Nanobody design against the flagellar secretion chaperone FliS

The target, FliS from Oceanospirillales: MSTTPTDLYKSVEQDNEIPPHERVRMLLNTAITKLERAQQAHKEGDVVGRGELMGDVVTIIGFLQAALDKDQGGEIADNLDALYDYMTRRLGAFYLDQSLDSLVEVGKLLEDMREAWDGVAEQMKDQ

The starting nanobody, numbered sequentially along the chain: DVQLQASGGGSVQAGGSLRLSCVASQNLDTFWVMGWYRQVPGSQRERVALIVRDEPDYAGSVEGRFTISRDNAKNSIYLQMNNLKPEDSAVYYCRAFKFNSYWGQGTQVTVSS

The two are predicted to dock like this:
């Protein structure tokens, strides 16, 4: 059963038991999974399914980007904003060249980000 | 241990050009974002240009005049600065970002009227 990105975002924003860093991690996990499914859909010739899954990933990246606190985040927020912009443009490039390289690269960046956020969650538990 | 070495600063008359270089101690693909910032004494450091892989993003005040680029084979990013103005005078810093920030030593750019 597939949850829409908007439904996921609303559920994690409204659940006070989910810490802010876990909300980011949950969105990243969902984006990674949907992007993996988009790659498989492409290999199977499922153009509609691939397009829907890629659209979901772009939407999730948009939620992550909109949640950046540029007033308090400063230069880190600026860099993450640029990274999220890149990911969206890189996914858009797929429609020009039909190369899985675009999806694979964005998937790797999302996995790197999830791993980094896992490290933040461990540090906060020690606090 | 990440090290960044910035160079290429100098003095130039308004309208002139300079090219800044920043050499990293490791492959650039290990970072998410690289870029250039600048600081005038008494002011906060400000973003000049960022680059994610081969996709640049510029501050409005330098767009059209400055070009950021990278050369993975040399572990380097560059900032080509054309049509320099006195207000571009600052210490320029390169930065690499992957969750943590790594800063180069600054290089002074001075643009005289």
């Amino acid at each position: 059963m597939s949850t829409t990105p908007t439904d996921l975002y609303k559920s994690v924003e409204q659940d006070n038991e989910i810490p802010p860093h876990e909300r980011v991690r949950m969105l990243l996990n969902t984006a990674i999974t949907k992007l993996e499914r988009a790659q498989q859909a492409h290999k199977e010739g499922d153009v509609v399914g691939r397009g829907e899954l890629m659209g979901d990933v772009v939407t999730i990246i948009g939620f992550l980007q909109a949640a950046l606190d540029k007033d308090q985040g400063g230069e880190i927020a600026d860099n993450l904003d640029a990274l999220y912009d890149y990911m969206t443009r890189r996914l858009g490039a797929f429609y020009l060249d039909q190369s899985l390289d675009s999806l694979v690269e964005v998937g790797k960046l999302l996995e790197d980000m999830r791993e980094a956020w896992d490290g933040v969650a461990e540090q906060m538990k020690d606090q | 241990d990440v090290q960044l070495q910035a160079s290429g600063g100098g003095s130039v008359q308004a309208g002139g050009s300079l090219r800044l270089s920043c050499v990293a101690s490791q492959n650039l693909d290990t970072f998410w974002v690289m870029g250039w910032y600048r600081q005038v004494p008494g002011s906060q450091r400000e973003r000049v240009a960022l680059i994610v892989r081969d996709e640049p993003d510029y501050a409005g005040s330098v767009e059209g005049r400055f070009t950021i680029s990278r050369d993975n084979a040399k572990n380097s990013i560059y900032l080509q600065m054309n049509n320099l103005k006195p207000e571009d005078s600052a210490v320029y810093y390169c930065r690499a970002f992957k969750f943590n920030s790594y800063w180069g030593q600054g290089t002074q750019v001075t643009v005289s009227s």

Every structure and effect described here is predicted, and none comes from a binding measurement.

1. The binder's Phe97, in CDR3, rests against the target's Ile76, Asn79 and Leu80. What does Phe97Trp do to affinity? Prediction: Affinity falls. No reliable pose emerges, so contacts cannot explain why the larger ring does worse in this design.

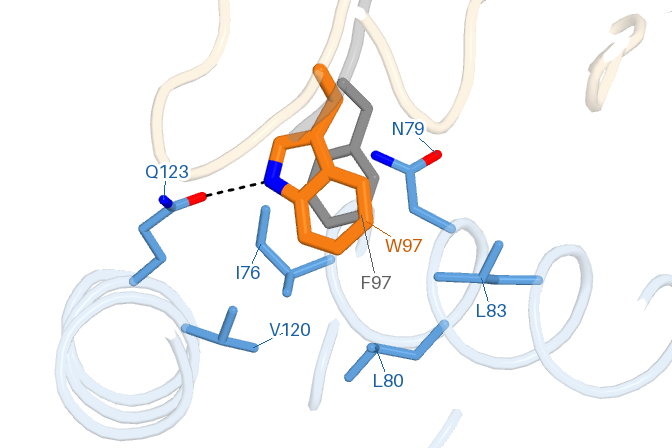
Phe97Trp near Ile76, Asn79 and Leu80, with the old side chain gray, the new one orange and target residues blue. In every panel, a dashed line is a polar contact in that particular model; some don't hold up in repeat predictions, and the text doesn't count them.

2. Leu50, in CDR2, grazes the target's Asp78, Asn79 and Ala82, while Phe97 lies on Ile76, Asn79 and Leu80. Is the Leu50Asn+Phe97Met mutant a downgrade from the current lead? Prediction: Yes, a downgrade. Its placement is uncertain, and neither edit can be singled out.

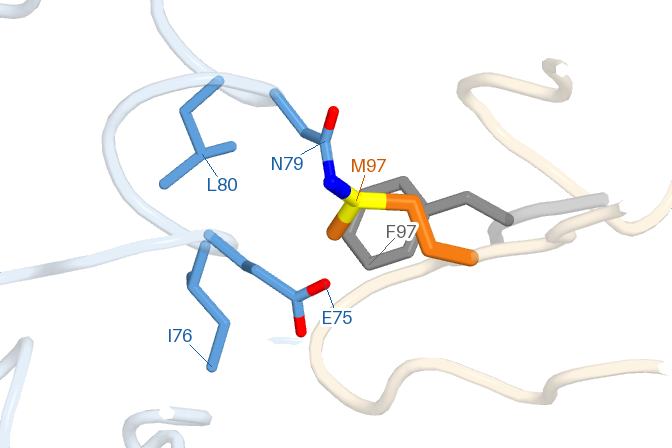
Phe97Met with target residues Glu75, Ile76, Asn79 and Leu80.

3. Arg95, in CDR3, forms a salt bridge with the target's Glu75 and hydrogen-bonds to its backbone. How does Arg95Lys fare against the current lead? Prediction: It fares better and becomes the lead. Lysine keeps the salt bridge and hydrogen-bonds to the target's Asn79, while the binder's Ser101 gains a hydrogen bond to Glu75. The slimmer side chain probably suits this polar cluster.

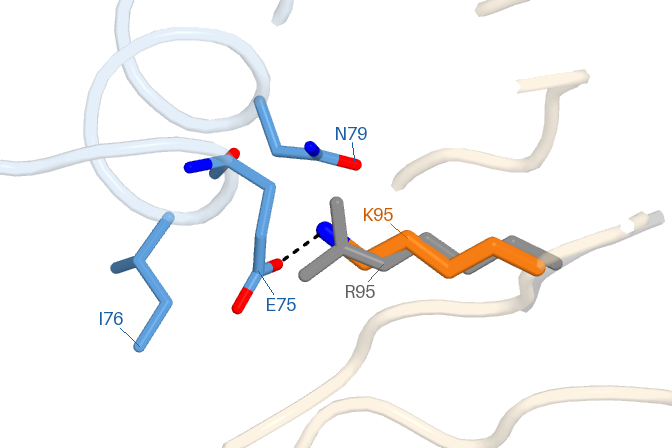
Arg95Lys with target residues Glu75, Ile76 and Asn79.

4. Leu50 now sits against the target's Asp78 and Asn79. What happens to affinity with Leu50Thr? Prediction: Affinity falls. Threonine makes no lasting contact, and the binder's framework Tyr37 loses its hold on Glu75 and Asn79. The shorter side chain probably cannot span the gap.

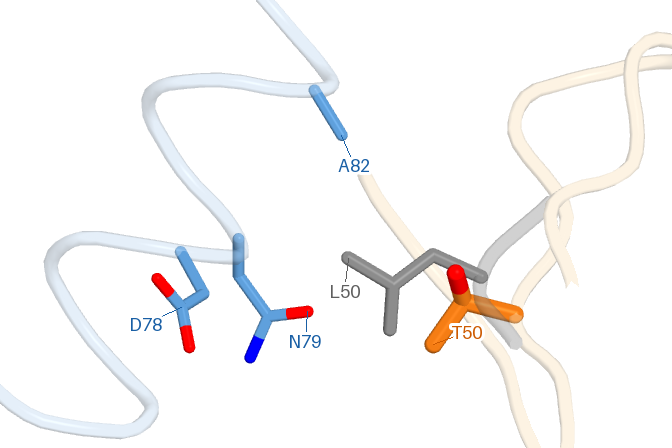
Leu50Thr with target residues Asp78, Asn79 and Ala82.

5. Val33, in CDR1, touches the target's Asn79, and Leu50 meets Asp78 and Asn79. Should Val33Ile+Leu50Ile count as a downgrade? Prediction: Yes, it is a step down. Ile33 still meets Asn79 and the binder's Ser101 gains a hydrogen bond there, but Ile50 loses steady contact, Tyr37 lets go again, and Val52 leaves the target's Ala82. The resemblance to Leu50Thr suggests position 50 is involved, though the edits are not separated.

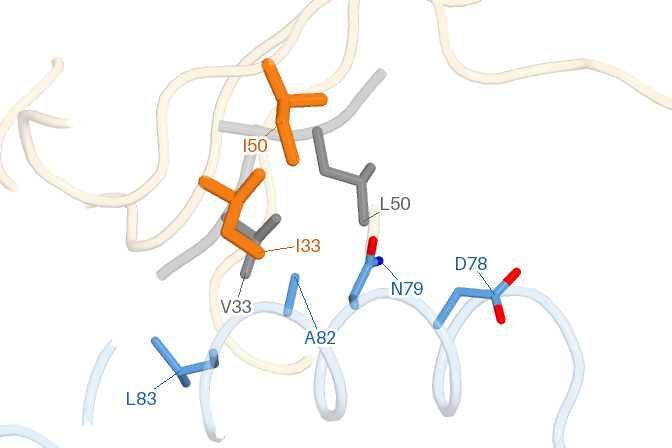
Val33Ile+Leu50Ile with target residues Asp78, Asn79, Ala82 and Leu83.

6. Glu55, in CDR2, leans on the target's Tyr86 and forms a salt bridge with Arg89; Ser101, in CDR3, hydrogen-bonds to Glu75. How does Glu55Arg+Ser101Lys compare with the current lead? Prediction: It fares far worse, with no dependable pose. Repulsion between Arg55 and the target's Arg89 is plausible, but Lys101 could also be responsible.

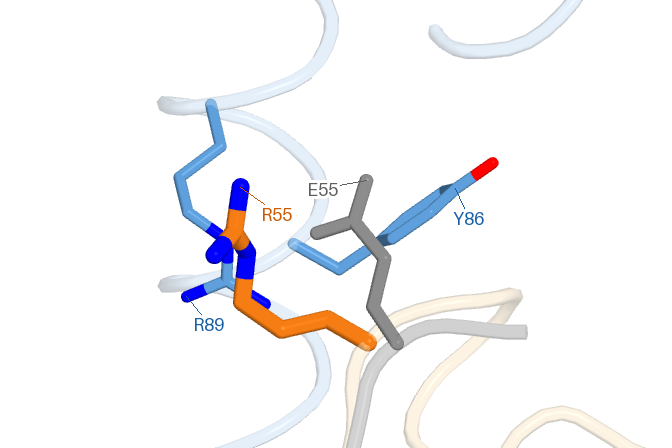
Glu55Arg, laid onto the earlier design's pose, with target residues Tyr86 and Arg89.

7. Leu50 contacts the target's Asp78 and Asn79. How does affinity respond to Leu50Glu? Prediction: Affinity falls. Glutamate finds no steady partner, and the binder's Val33 and Tyr37 both lose contact with Asn79, Tyr37 with Glu75 as well. An acid probably sits poorly beside Asp78.

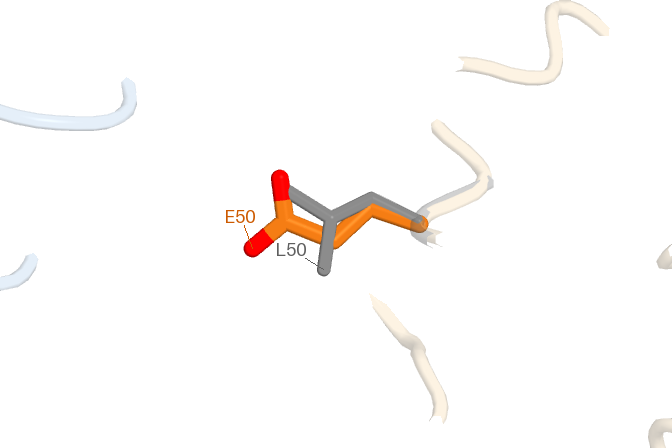
Leu50Glu, with the old binder laid onto the new pose and no target residue close enough to draw.

8. Arg53, in CDR2, lies on the target's Tyr86 and pairs with Glu105; Lys98, in CDR3, pairs with Asp112. Is Arg53Lys+Lys98Glu a downgrade? Prediction: Yes, a large one. No pose can be trusted. Turning a salt bridge into two facing acids is a likely cost, although Lys98Glu is not tested alone.

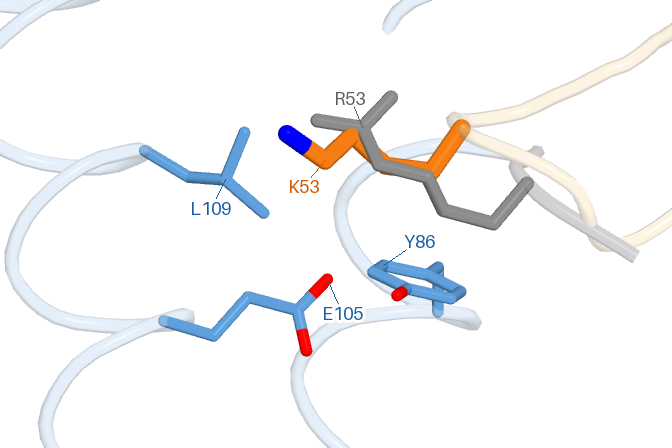
Arg53Lys with target residues Tyr86, Glu105 and Leu109.

9. Phe99, in CDR3, rests on the target's Ala116. How does the Phe99Asn mutant fare? Prediction: It fares far worse and has no convincing pose. A polar amide is probably a poor match for this nonpolar stretch of helix.

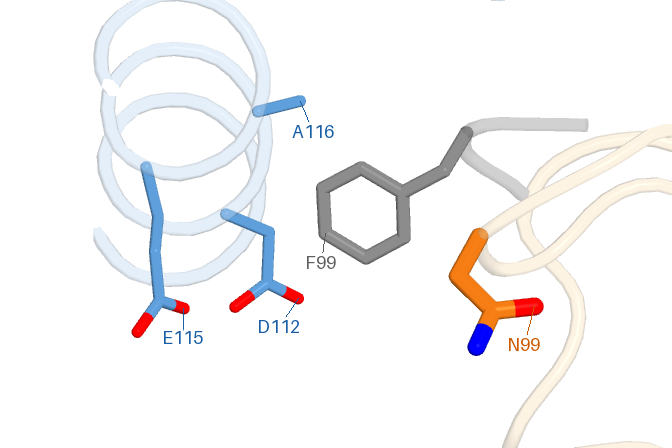
Phe99Asn, laid onto the earlier design's pose, with target residues Asp112, Glu115 and Ala116.

10. Arg53 engages the target's Tyr86 and Glu105, and Lys95 engages Glu75 and Asn79. What happens to affinity with Arg53Leu+Lys95Asn? Prediction: Affinity holds about steady, so the lead stays. Both salt bridges vanish, yet Leu53 still covers Tyr86 and Asn95 still hydrogen-bonds to Asn79. The binder's Ser101 settles against Glu75, while Leu50 leaves Asn79. The retained contacts may matter more than the charges.

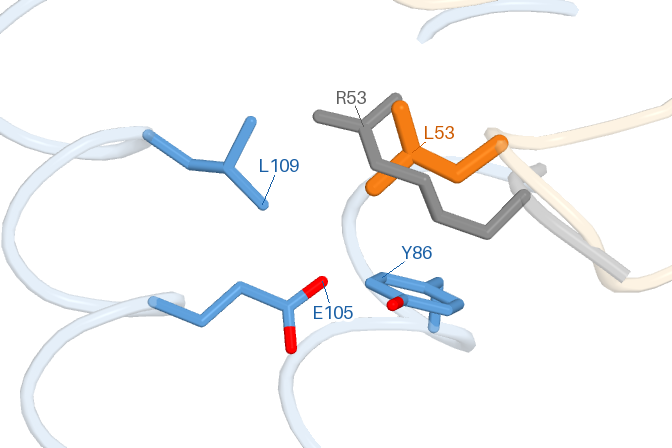
Arg53Leu with target residues Tyr86, Glu105 and Leu109.

11. Trp32, in CDR1, spreads across the target's Leu83, Asp112, Met113 and Ala116, and Arg53 meets Tyr86 and Glu105. Is Trp32Val+Arg53Lys a downgrade from the current lead? Prediction: Yes, a severe one, without a reliable pose. Valine probably cannot cover the indole's broad, mostly nonpolar footprint, though the second edit may contribute.

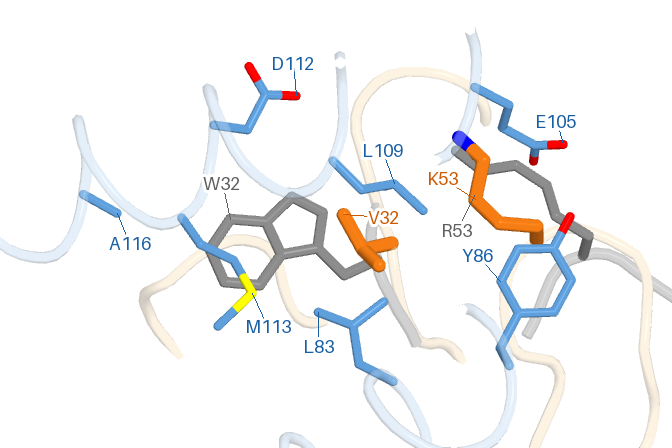
Trp32Val+Arg53Lys with target residues including Leu83, Tyr86, Glu105 and Met113.

12. Arg53 touches the target's Tyr86 and Glu105, and Phe99 touches Ala116. How does Arg53Lys+Phe99Val fare? Prediction: It fares far better, and both edits carry forward. Lys53 keeps Tyr86 but lacks the salt bridge, and Val99 lies on the target's Gly119 and Val120. The binder's Trp32 also reaches Val120, and Asn100 hydrogen-bonds to Gln123. A compact nonpolar residue may let CDR3 sit closer to this helix.

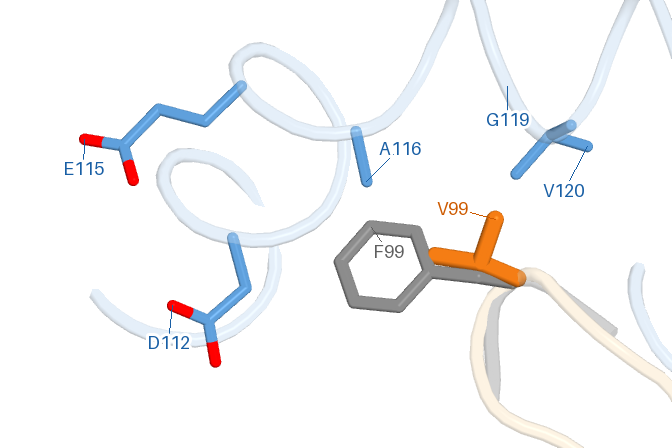
Phe99Val with target residues including Ala116, Gly119 and Val120.

13. Val33 touches the target's Asn79, while Lys95 pairs with Glu75 and hydrogen-bonds to Asn79. What does Val33Thr+Lys95Tyr do to affinity? Prediction: Affinity is about unchanged, and the lead stays. Both new residues hydrogen-bond to Asn79, and Tyr95 lies against Glu75 without a salt bridge. The binder's Arg47 slips off the target's Asp78, and Val52 off Leu83, so gains and losses may cancel.

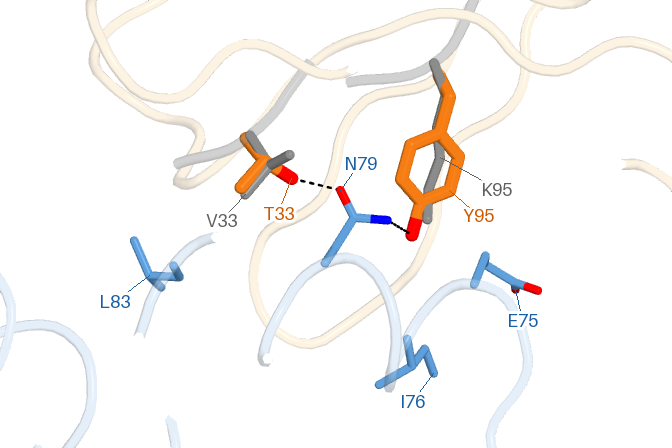
Val33Thr+Lys95Tyr with target residues Glu75, Ile76, Asn79 and Leu83.

14. Lys53 rests on the target's Tyr86. Is the reversion Lys53Arg a downgrade? Prediction: No, essentially a lateral move, and lysine stays. Arginine restores the salt bridge to the target's Glu105 without clear benefit. Since this mutant differs from the previous lead only by Phe99Val, that edit appears to account for the gain in mutant 12.

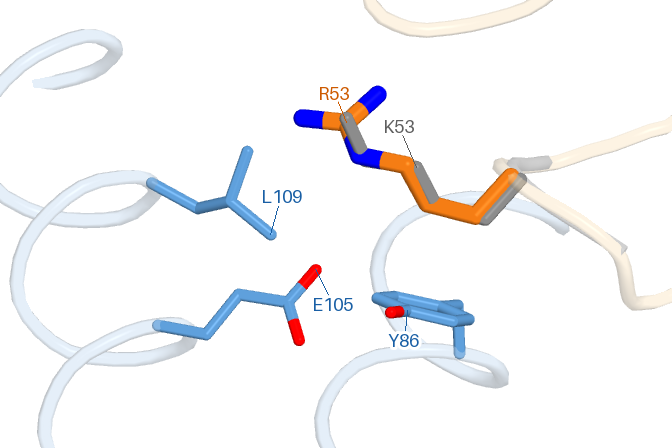
Lys53Arg with target residues Tyr86, Glu105 and Leu109.

15. Glu55 contacts the target's Tyr86 and pairs with Arg89; Phe97 lies on Ile76, Asn79 and Leu80. How does Glu55Met+Phe97Trp fare? Prediction: It fares better and becomes the lead. Met55 stretches along the target's Asp85, Tyr86 and Arg89, and Trp97 adds Val120 to the old ring's contacts. Broader packing may outweigh the lost salt bridge and the contacts that the binder's Tyr37 and Leu50 give up around Asn79. Neither edit earns sole credit, but comparison with mutant 1 suggests that tryptophan's effect depends on the surrounding sequence.

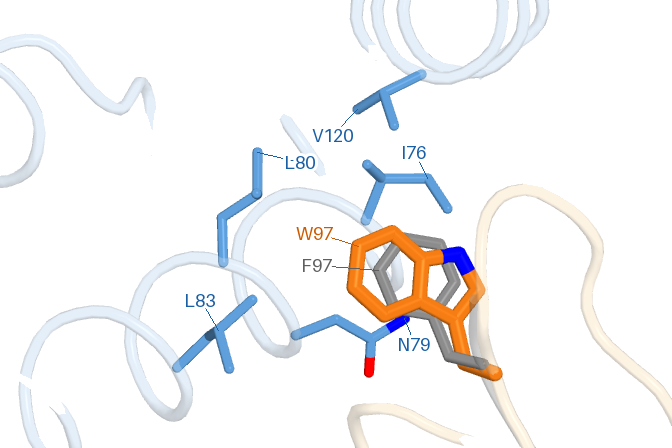
Phe97Trp with target residues Ile76, Asn79, Leu80, Leu83 and Val120.

16. Trp97 covers the target's Ile76, Asn79, Leu80 and Val120, while Lys98 only brushes Asp112. What happens to affinity with Trp97Ser+Lys98Glu? Prediction: Affinity falls sharply, and no dependable pose remains. Serine would leave a hydrophobic patch uncovered and glutamate would bring an acid near Asp112; either could explain the drop.

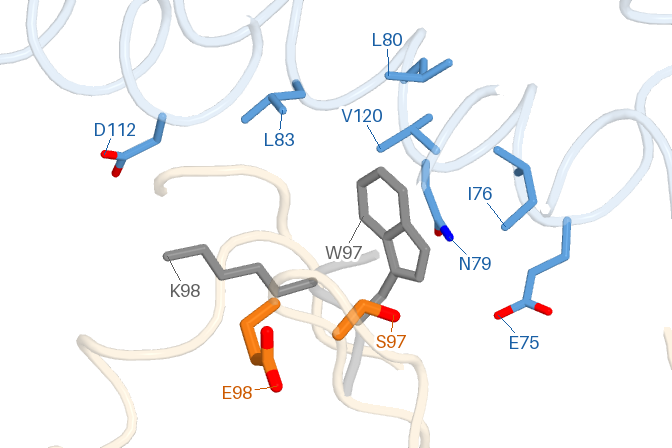
Trp97Ser+Lys98Glu, laid onto the earlier design's pose, with target residues including Ile76, Leu80, Asp112 and Val120.

17. Leu50 touches the target's Asp78, and Val52, also in CDR2, nestles among Ala82, Leu83 and Tyr86. Is Leu50Ile+Val52Ala a downgrade? Prediction: Yes, a large one. Ile50 just grazes Ala82, and Ala52 keeps only Tyr86, adding a backbone hydrogen bond to it. The binder's Arg47 loses Asp78, and Trp97 loses the target's Ile76 and Val120. Poorer filling under CDR2 may loosen the wider interface.

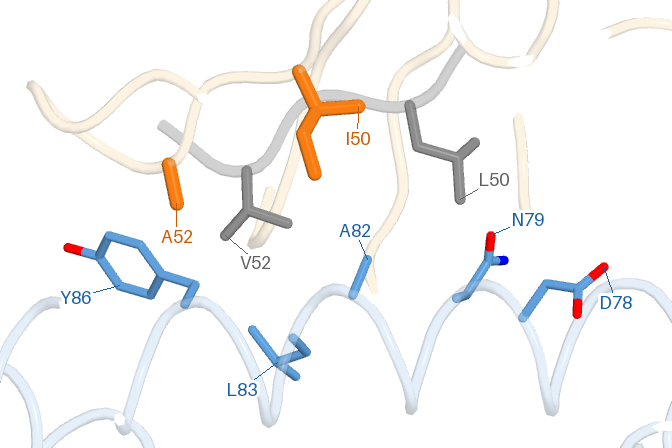
Leu50Ile+Val52Ala with target residues including Asp78, Ala82, Leu83 and Tyr86.

18. Val52 contacts the target's Ala82, Leu83 and Tyr86. How does Val52Ala fare by itself? Prediction: It fares far worse. The pose shifts, leaving Ala52 against the target's Tyr86 and Glu105. The binder's Val33, Arg47 and Leu50 lose their contacts at Asp78 and Asn79, and Arg47 approaches the target's like-charged Arg89. Valine's two methyl groups probably help seat the binder.

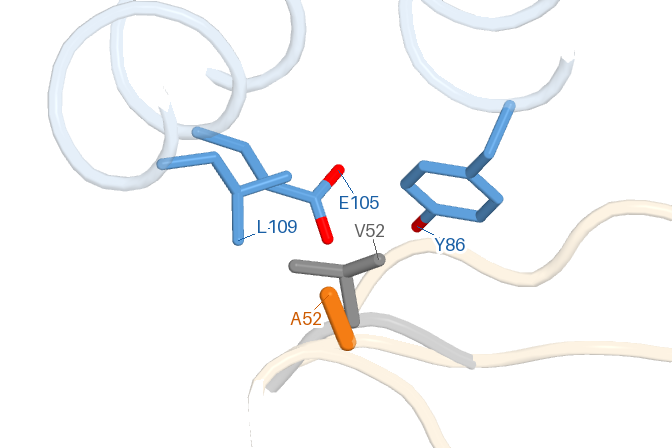
Val52Ala, with the old binder laid onto the new pose, and target residues Tyr86, Glu105 and Leu109.

19. Lys53 still rests on the target's Tyr86, in a lead that now carries Met55 and Trp97. What does Lys53Arg do to affinity here? Prediction: Affinity falls sharply. The binder shifts, and Arg53 leaves Tyr86 for the target's Leu109 and a salt bridge with Asp112. Contacts at Asp78 and Asn79 are lost, and the binder's Arg47 again nears Arg89. Arginine may favor a competing pose in this background, though the contacts do not show why mutant 14 tolerated it.

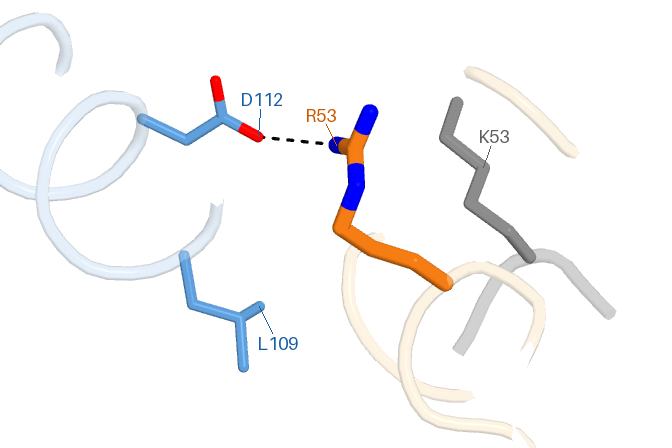
Lys53Arg, with the old binder laid onto the new pose, and target residues Leu109 and Asp112.

The best design overall is mutant 15, which carries Arg53Lys+Glu55Met+Arg95Lys+Phe97Trp+Phe99Val. It has a confidently modelled interface and is predicted to bind far better than the start.

Its sequence: DVQLQASGGGSVQAGGSLRLSCVASQNLDTFWVMGWYRQVPGSQRERVALIVKDMPDYAGSVEGRFTISRDNAKNSIYLQMNNLKPEDSAVYYCKAWKVNSYWGQGTQVTVSS

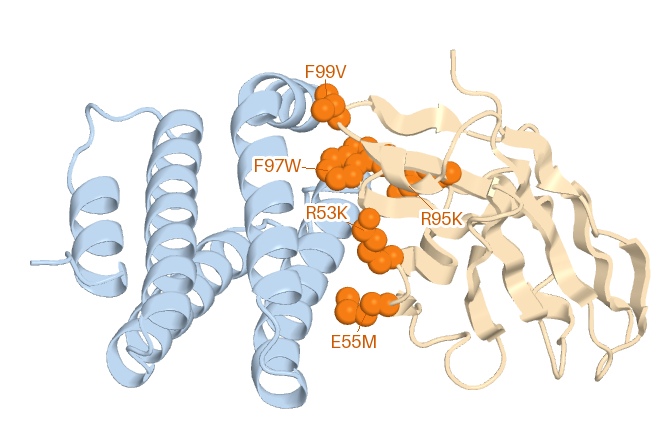
The whole final complex, with the target pale blue, the binder pale orange and side chains that differ from the start as orange spheres.

The predictions favor a binder that covers the nonpolar surface of the FliS helices with well-sized side chains: tryptophan at 32 over the target's Leu83, Met113 and Ala116, an aromatic ring at 97 over Ile76 and Leu80, valine at 52 among Ala82, Leu83 and Tyr86, and a small nonpolar residue at 99 by Gly119. The evidence for 32 is less direct, as it comes from a paired edit. Around this core, they favor leucine at 50 beside the target's Asp78, a hydrogen bond from 95 to Asn79, and side chains at 53 and 55 that lie along Tyr86, with lysine and methionine suiting the final design. Salt bridges from 53, 55 and 95 appear dispensable.

The predictions discourage shrinking 32, 52 or 97, replacing Leu50, and putting a polar amide at 99. More tentatively, they discourage an acid at 98 near the target's Asp112 and a positive charge at 55 near Arg89. Arginine at 53 is best avoided once Met55 and Trp97 are present, because even this conservative edit can move the modelled binder.